Edits to an antibody Fv directed at a PqqD family protein

A glutamate on a β-strand, next to a patch of hydrophobic side chains, marked the binding site on the target, a PqqD family protein from Bdellovibrionota. The binder was an antibody Fv. All structures and binding effects described here, however plausible, were computed rather than measured.

Target sequence: MKLNANIAFNKVNDDEIKVLKLDDDNNVYTLEKYVAHVFEMVSNGDEVPAIKKKISEQLKSKSEKEIDAFLSSTMDEFQKLGFFE

Starting Fv, numbered sequentially along each chain: VH: QVQLVQSGAEVKETGESLNISCKVSGNSFEYSIDSWVRQMPGNGLEWMGRIKSDDGDTNYRPSFQGHVTISADKSTSTAYLQWRSLKASDTAMYYCARLNREKSGGIYKPISPMIWGQGTMVTVSS VL: EIVMTQSPLTLPVTPGAPASISCRSSQSLLNSNVKSFLDWYLQKPGQSPQLLIYLVSNRASGVPDRFSGSGSGTDFTLKISRVEAEDVGVYYCMQNLETLDFGQGTRLEIK

A model of the two together, with the target as the first chain:
């Protein structure tokens, strides 16, 4: 997936990314923890199996079903906000 | 209309403990970030640290780490700044500043610009 | 921590004259293309800080258009096209990319 041209972002630290839509100057979106990690991997072009592997290693107490649900809802929210094409 | 109301001025001696507060009036927001800012007499603004209300996560400027404690009570929408042992150099005006946020799908967005309290003057004599 | 350096630290201005305040950050505040997480605050005598400019150049609600902000990367400027008596106070640049870091302040004085 590819970042939309109107999306700018900056990595604040390992667990925080700020995202700005260029046509929406008053809205700075903050992604924290695992949501930030997913965003970074998607923006780097990583595929879902690789993303799932990385997130599973970080969320060891979560079942595969819970991780699949987290990734699906996170990707859906990114699409709703127009972060990716 | 959201306002931040800080506790009253304090006159203390070195070595004493102190807890000052910052309470929101009006609507409470679950995902706020509360910062404390010091202004020493005749000097500029200096960020001390912040707490995230939803998970209690704190981050301190290194020079304040271990000297102060920042905490919050979600049920009363109140943030606190605490000293275990005051120093004369703690004489300053202290502001709280709150960024109210909403959360959707694990993503946060500010609801409004940062809101500032009226300040709490702390005087520490040796 | 990002160090914010303002100049001048004291700025005496004749009423009606323009004023310019410079702010430099120790690290780039530019995210990947257009906007930087750089705000300007005014603290009037005896008051809490108030927001003037956010994201380099956007005026906060109720701020007159004689105030303008510009800059990118590490160098930022606040300009007042015509200083009025009510503009007296201390001006701070602040980065809010990571934590909050203020400049030392610029005290604007009439005279």
């Amino acid at each position: 997936m590819k970042l939309n041209a109107n999306i700018a972002f900056n990595k604040v630290n390992d667990d925080e990314i700020k995202v700005l839509k260029l046509d929406d100057d008053n809205n700075v979106y903050t992604l924290e923890k695992y949501v930030a990690h997913v965003f970074e991997m998607v923006s780097n072009g990583d595929e879902v199996p690789a993303i799932k592997k990385k997130i599973s290693e970080q969320l060891k107490s979560k079942s595969e079903k819970e991780i699949d649900a987290f990734l699906s809802s996170t990707m859906d929210e990114f699409q709703k906000l127009g972060f990716f094409e | 209309q959201v306002q931040l109301v800080q506790s009253g001025a304090e006159v203390k001696e070195t070595g004493e403990s102190l807890n000052i507060s910052c309470k929101v009036s009006g609507n409470s927001f679950e995902y706020s970030i509360d910062s404390w800012v010091r202004q020493m007499p005749g000097n500029g603004l200096e960020w001390m640290g912040r707490i995230k209300s939803d998970d209690g996560d704190t981050n301190y400027r290194p020079s304040f780490q271990g000297h102060v404690t920042i905490s919050a009570d979600k049920s009363t929408s109140t943030a606190y700044l605490q000293w275990r042992s005051l120093k004369a150099s703690d004489t300053a005006m202290y502001y709280c500043a709150r960024l109210n946020r909403e959360k959707s799908g694990g993503i946060y967005k500010p609801i409004s610009p940062m809101i500032w309290g009226q300040g709490t003057m702390v005087t520490v004599s040796s | 921590e990002i160090v914010m350096t303002q100049s001048p630290l004291t700025l005496p201005v004749t009423p009606g004259a323009p004023a310019s305040i410079s702010c430099r950050s120790s690290q780039s505040l530019l995210n990947s293309n257009v906007k930087s997480f750089l705000d300007w605050y005014l603290q009037k005598p005896g008051q809490s800080p108030q927001l003037l400019i956010y994201l380099v150049s956007n005026r906060a609600s109720g701020v007159p258009d004689r105030f303008s902000g510009s800059g990118s990367g590490t160098d930022f400027t606040l300009k007042i096209s015509r200083v009025e008596a009510e503009d007296v106070g201390v001006y701070y640049c602040m980065q809010n990319l990571e934590t909050l870091d203020f400049g030392q302040g610029t005290r604007l004085e009439i005279k």

That glutamate, target E32, formed salt bridges with heavy-chain K52 and R101. In CDR-H3, heavy-chain I107 lay against target Y29, L31, F78 and L81, while heavy-chain Y108 paired its backbone with target T30. The light chain covered the surface around target N10, K18 and L20. Each mutant was built from, and compared with, the best design so far, called the reference.

Light-chain L29Q, in CDR-L1, produced tighter predicted binding than the starting design. The leucine had made no lasting contact, whereas the glutamine's backbone hydrogen-bonded to target N10. Light-chain F37 also gained packing against target N10 and L20, and light-chain L55 against target L20, suggesting that the edit helped the light chain settle. This mutant became the reference.

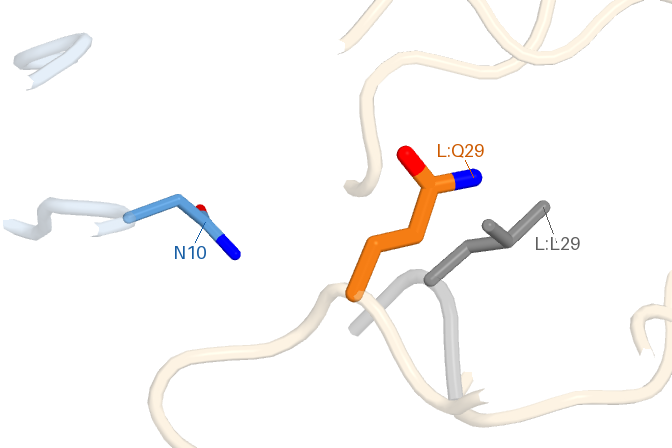
Light-chain L29Q beside target N10, with the old side chain in gray, the new one in orange and the target residue in blue. These views use one predicted model apiece and draw its polar contacts as dashes; the text goes by what most predictions agree on, which may be fewer bonds.

Light-chain K35N, also in CDR-L1, was predicted to make the Fv a far looser binder than the reference. The lysine had grazed target L20, and the asparagine held no contact. The shorter side chain may have lacked reach, but so small a change in contacts hardly explained so large a loss.

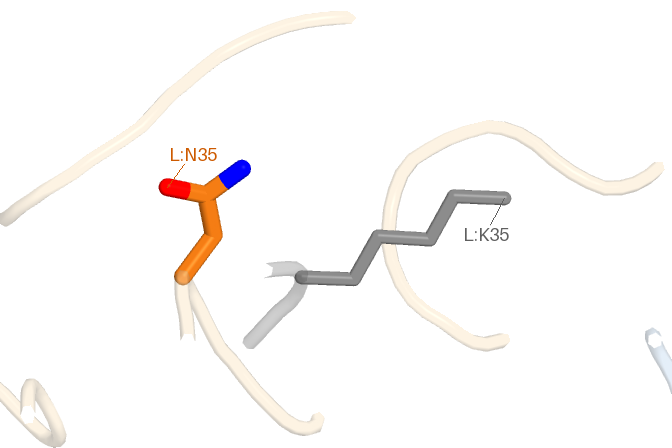
Light-chain K35N, with the old binder superimposed on the new pose.

In the presence of heavy-chain R101K and light-chain V34W, modelled binding appeared greatly diminished. In CDR-H3, the arginine's salt bridge to target E32 gave way to a glancing contact. In CDR-L1, the valine had rested on target A8 and L22, whereas the tryptophan covered target A8, F9 and N10. The lost salt bridge was a plausible cause, but the effects of the edits could not be separated.

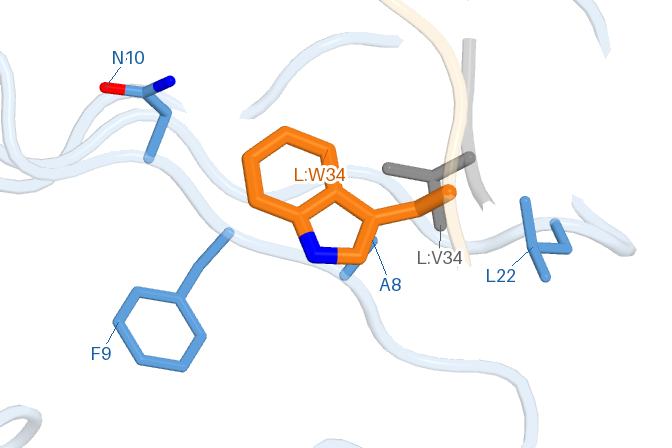
Light-chain V34W with target A8, F9, N10 and L22.

With heavy-chain Y108L in place, predicted binding was weaker than for the reference. Like the tyrosine, the leucine paired its backbone with target T30 and lay against target T30 and E32. The contacts thus gave no clear reason, although a flat ring may cover a strand better than a branched side chain.

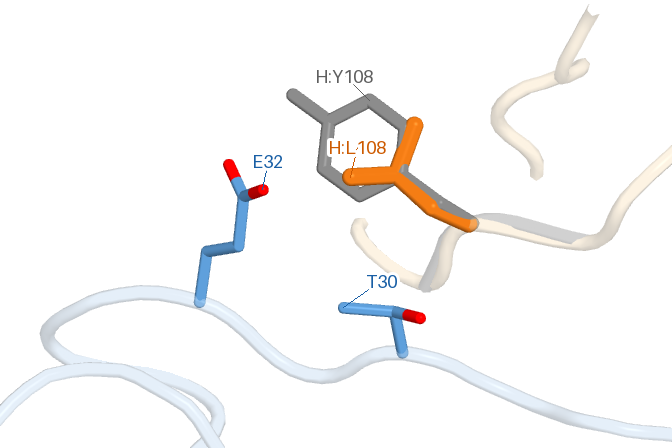
Heavy-chain Y108L with target T30 and E32.

Light-chain K35Y produced computed binding roughly equivalent to that of the reference. Where the lysine had only brushed target L20, the ring spread over target A8, L20 and L22. However, light-chain Q29 lost its hydrogen bond to target N10 and light-chain F37 left target L20, so gains and losses may have cancelled. The edit was not kept.

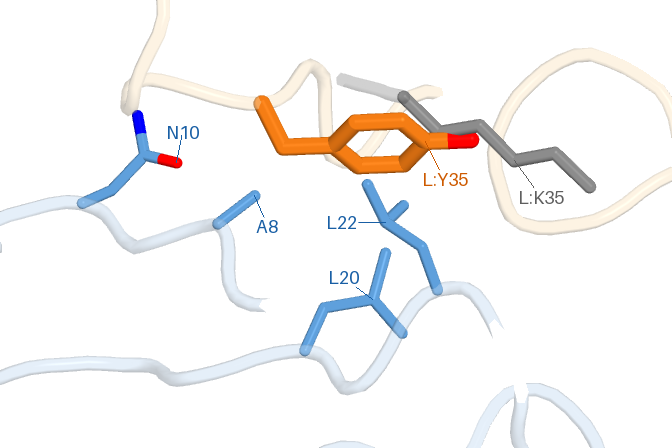
Light-chain K35Y with target A8, N10, L20 and L22, the old binder superimposed on the new pose.

Heavy-chain R101H was predicted to make the Fv a much looser binder. Histidine, shorter than arginine and mostly uncharged at neutral pH, lost the salt bridge to target E32 and found no other partner. Light-chain contacts with target N10 and V12 also lapsed. As a lone edit, it suggested that this position needed a long, positive side chain.

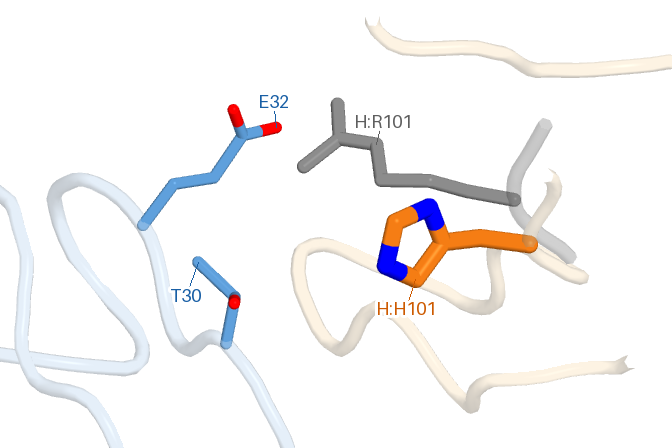
Heavy-chain R101H with target T30 and E32.

In the presence of heavy-chain R101K and light-chain Y54W, computed binding appeared sharply reduced. This time the lysine preserved the salt bridge to target E32. The tryptophan, a framework residue, pressed against target D25 and N26, which the tyrosine had only skimmed, and light-chain K35 replaced F37 against target L20. These contacts did not explain the loss, and neither edit could be blamed alone.

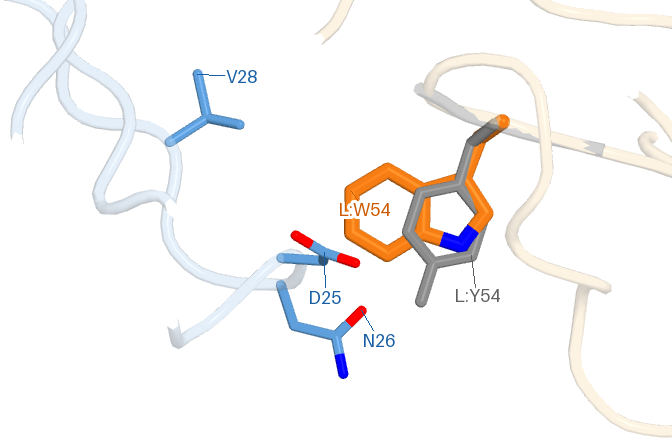
Light-chain Y54W with target D25, N26 and V28.

With light-chain L97Y in place in CDR-L3, predicted binding was about the same as for the reference. The tyrosine retained the leucine's packing against target N10 and V12 and added a hydrogen bond to the backbone of target K11. In an apparently even trade, the backbone at light-chain positions 96 and 97 stopped bonding to target K18. The leucine stayed.

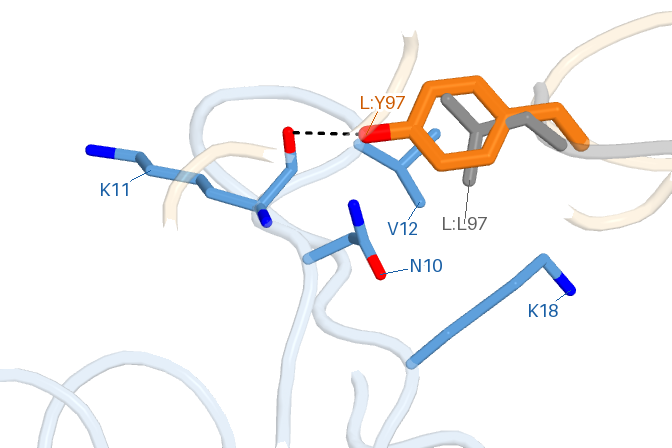
Light-chain L97Y with target N10, K11, V12 and K18.

Heavy-chain R101Y produced far looser modelled binding than the reference. The neutral ring made no lasting contact in place of the salt bridge to target E32, and the bridges from heavy-chain K52 to target E16 and from heavy-chain D55 to target K33 also disappeared. New contacts by heavy-chain G106 and I107 evidently did not compensate.

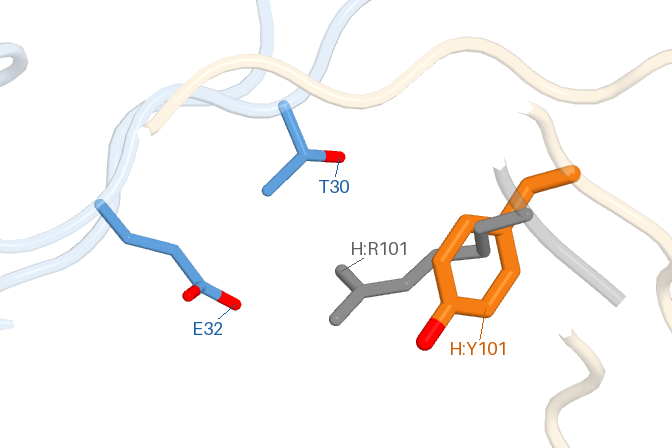
Heavy-chain R101Y with target T30 and E32.

Light-chain Y54K was expected to make the Fv neither tighter nor looser as a binder. The tyrosine had lightly touched target D25 and N26, and the lysine just reached target N26, forming no salt bridge with the neighbouring aspartate. Neither side chain seemed to contribute much, and the reference stood.

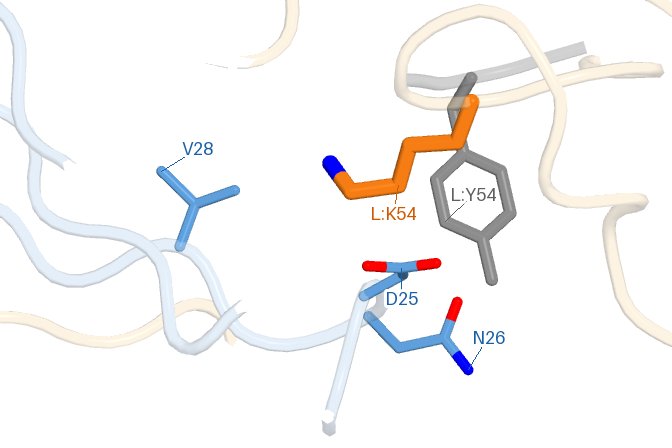
Light-chain Y54K with target D25, N26 and V28.

In the presence of heavy-chain Y108N, predicted binding appeared greatly diminished. The asparagine kept the backbone pairing with target T30 and hydrogen-bonded to target E32, but gave up the tyrosine's packing against both. Since leucine had preserved that packing and cost less, covering the strand seemed to matter more than adding a polar contact.

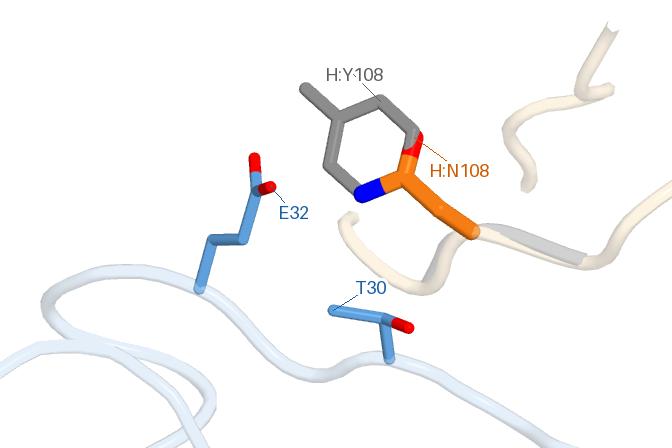
Heavy-chain Y108N with target T30 and E32.

With light-chain L30V in place in CDR-L1, computed binding was about level with the reference. Leucine and valine both made only marginal contact with target N10, so shortening the side chain probably removed little, although light-chain F37 slipped off target L20. The edit was set aside.

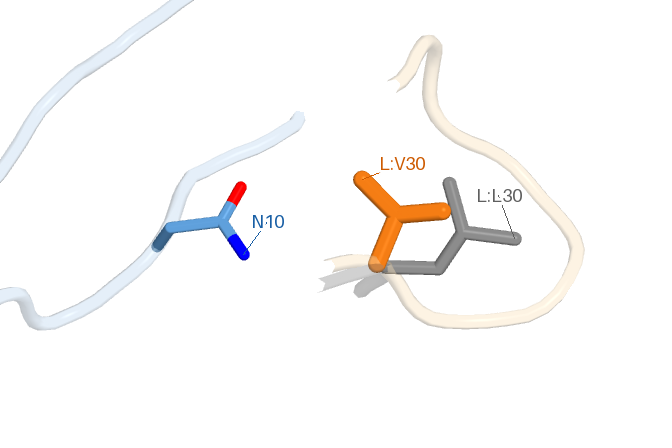
Light-chain L30V with target N10.

Heavy-chain G106Y, in CDR-H3, produced essentially equivalent predicted binding. The glycine had scarcely met target T30, E32 and V35. The tyrosine paired its backbone with target E32 and lay across target K33, Y34 and V35, while heavy-chain I107 also reached target V35 and light-chain F37 lost target L20. The added contacts brought no clear benefit, and the edit was not adopted.

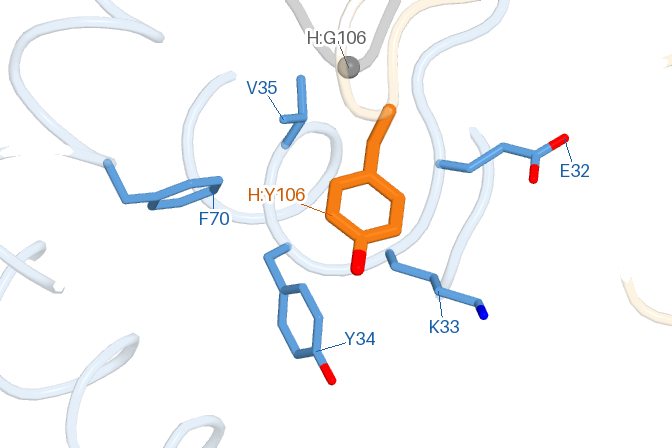
Heavy-chain G106Y with target E32, K33, Y34, V35 and F70.

Heavy-chain P110N, further along CDR-H3, was predicted to make the Fv a tighter binder than the reference. The proline had only grazed target V28, whereas the asparagine packed against it and formed a backbone-to-backbone hydrogen bond. Proline lacks an amide hydrogen and restricts the backbone, so replacing it probably let the loop extend its pairing along the target strand. Light-chain K35 and N96 gained contacts with target L20 and K18, respectively, though light-chain Q29 lost its bond to target N10. This mutant, which also carried light-chain L29Q, became the reference.

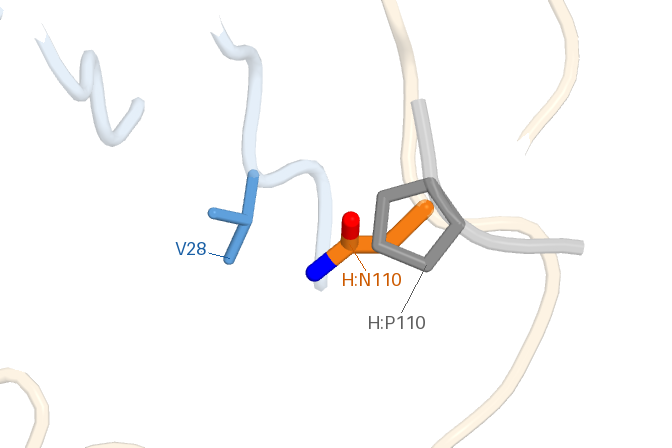
Heavy-chain P110N with target V28.

In the presence of heavy-chain Y108I and light-chain N33R, modelled binding appeared much weaker than for the new reference. The isoleucine kept the tyrosine's contacts with target T30 and E32. In CDR-L1, the asparagine had rested on target F9, and the arginine added packing against target L3 and hydrogen bonds to the backbone of target N4, I7 and F9. Light-chain L55 lost contact with target V28. Earlier mutants made the missing tyrosine ring a suspect, but the arginine's share remained unknown.

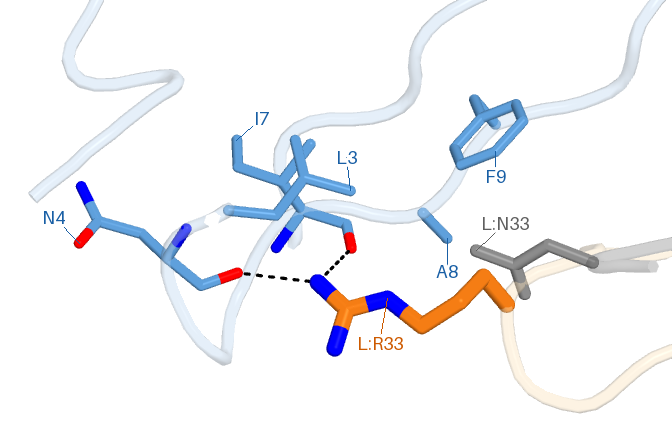
Light-chain N33R with target L3, N4, I7, A8 and F9.

With heavy-chain Y108T in place, predicted binding was far weaker than for the reference. The threonine retained the backbone pairing with target T30 but none of the packing. Heavy-chain K52, R101 and S104 also lost polar contacts with target E16, E32 and E77, respectively, suggesting that so small a side chain unsettled the surrounding interface.

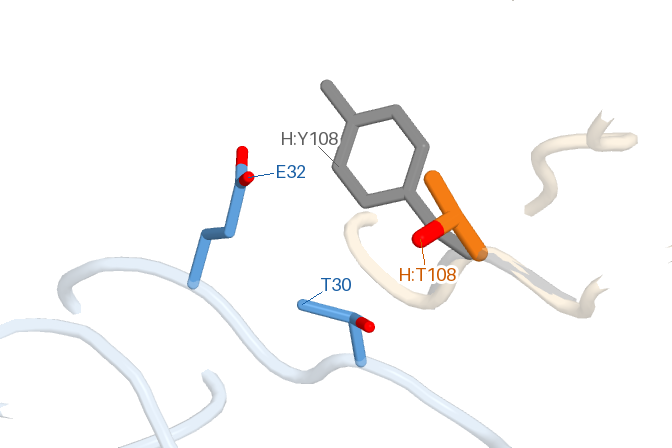
Heavy-chain Y108T with target T30 and E32.

Heavy-chain D55S and G106K together produced tighter predicted binding than the reference. In CDR-H2, the serine gave up the aspartate's faint contact with target K33. Where the glycine had merely brushed target E32 and V35, the lysine lay along target V35, F70 and E77, hydrogen-bonded to target S73, and engaged target E77 through both its charge and its backbone. Heavy-chain S104 lost its own bond to that glutamate. Lysine's hydrocarbon stem and positive tip seemed well suited to this helical surface, although neither edit was tested alone. Both were kept.

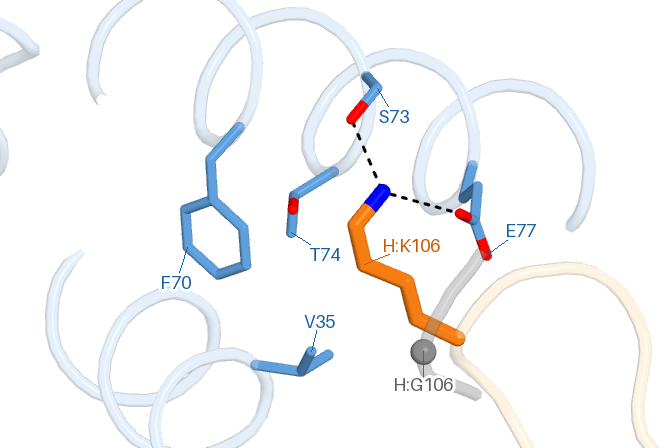
Heavy-chain G106K with target V35, F70, S73, T74 and E77.

The best design overall therefore carried light-chain L29Q and heavy-chain D55S, G106K and P110N. It was predicted to bind far better than the starting Fv, and its interface was modelled with confidence.

Final Fv: VH: QVQLVQSGAEVKETGESLNISCKVSGNSFEYSIDSWVRQMPGNGLEWMGRIKSDSGDTNYRPSFQGHVTISADKSTSTAYLQWRSLKASDTAMYYCARLNREKSGKIYKNISPMIWGQGTMVTVSS VL: EIVMTQSPLTLPVTPGAPASISCRSSQSQLNSNVKSFLDWYLQKPGQSPQLLIYLVSNRASGVPDRFSGSGSGTDFTLKISRVEAEDVGVYYCMQNLETLDFGQGTRLEIK

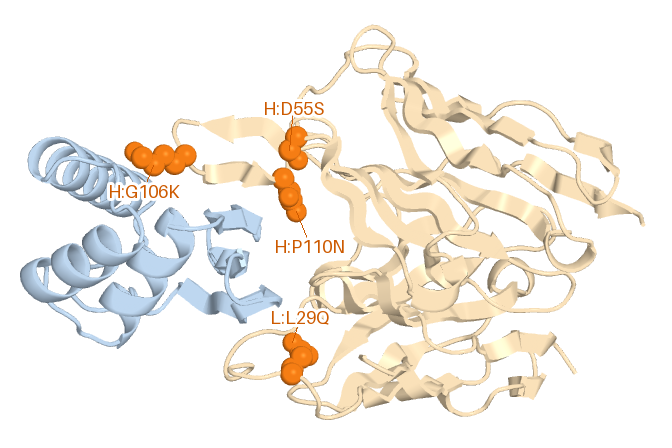
The final complex, with the target in pale blue, the binder in pale orange and the side chains that differ from the start as orange spheres.

Against this target, the predictions favored a CDR-H3 that paired its backbone with target V28 and T30, with tyrosine at heavy-chain position 108 and asparagine rather than proline at 110. Hydrophobic heavy-chain I107, never varied, covered the patch around target L31 and F78. Positive side chains suited the target's glutamates: heavy-chain K52 met target E16 and E32, and heavy-chain K106, introduced with S55, met target E77. Arginine was preferred at heavy-chain position 101, although its salt bridge was not among the final contacts. In the light chain, the predictions favored glutamine at 29 and a long or large side chain at 35, with F37, L55 and CDR-L3 covering target N10, V12, K18 and L20.

The predictions argued against replacing heavy-chain R101 or Y108, or shortening light-chain K35 to asparagine. They also gave no reason to add aromatic bulk for its own sake, since tyrosine at light-chain position 35 or 97, or at heavy-chain position 106, made new contacts without improving computed binding.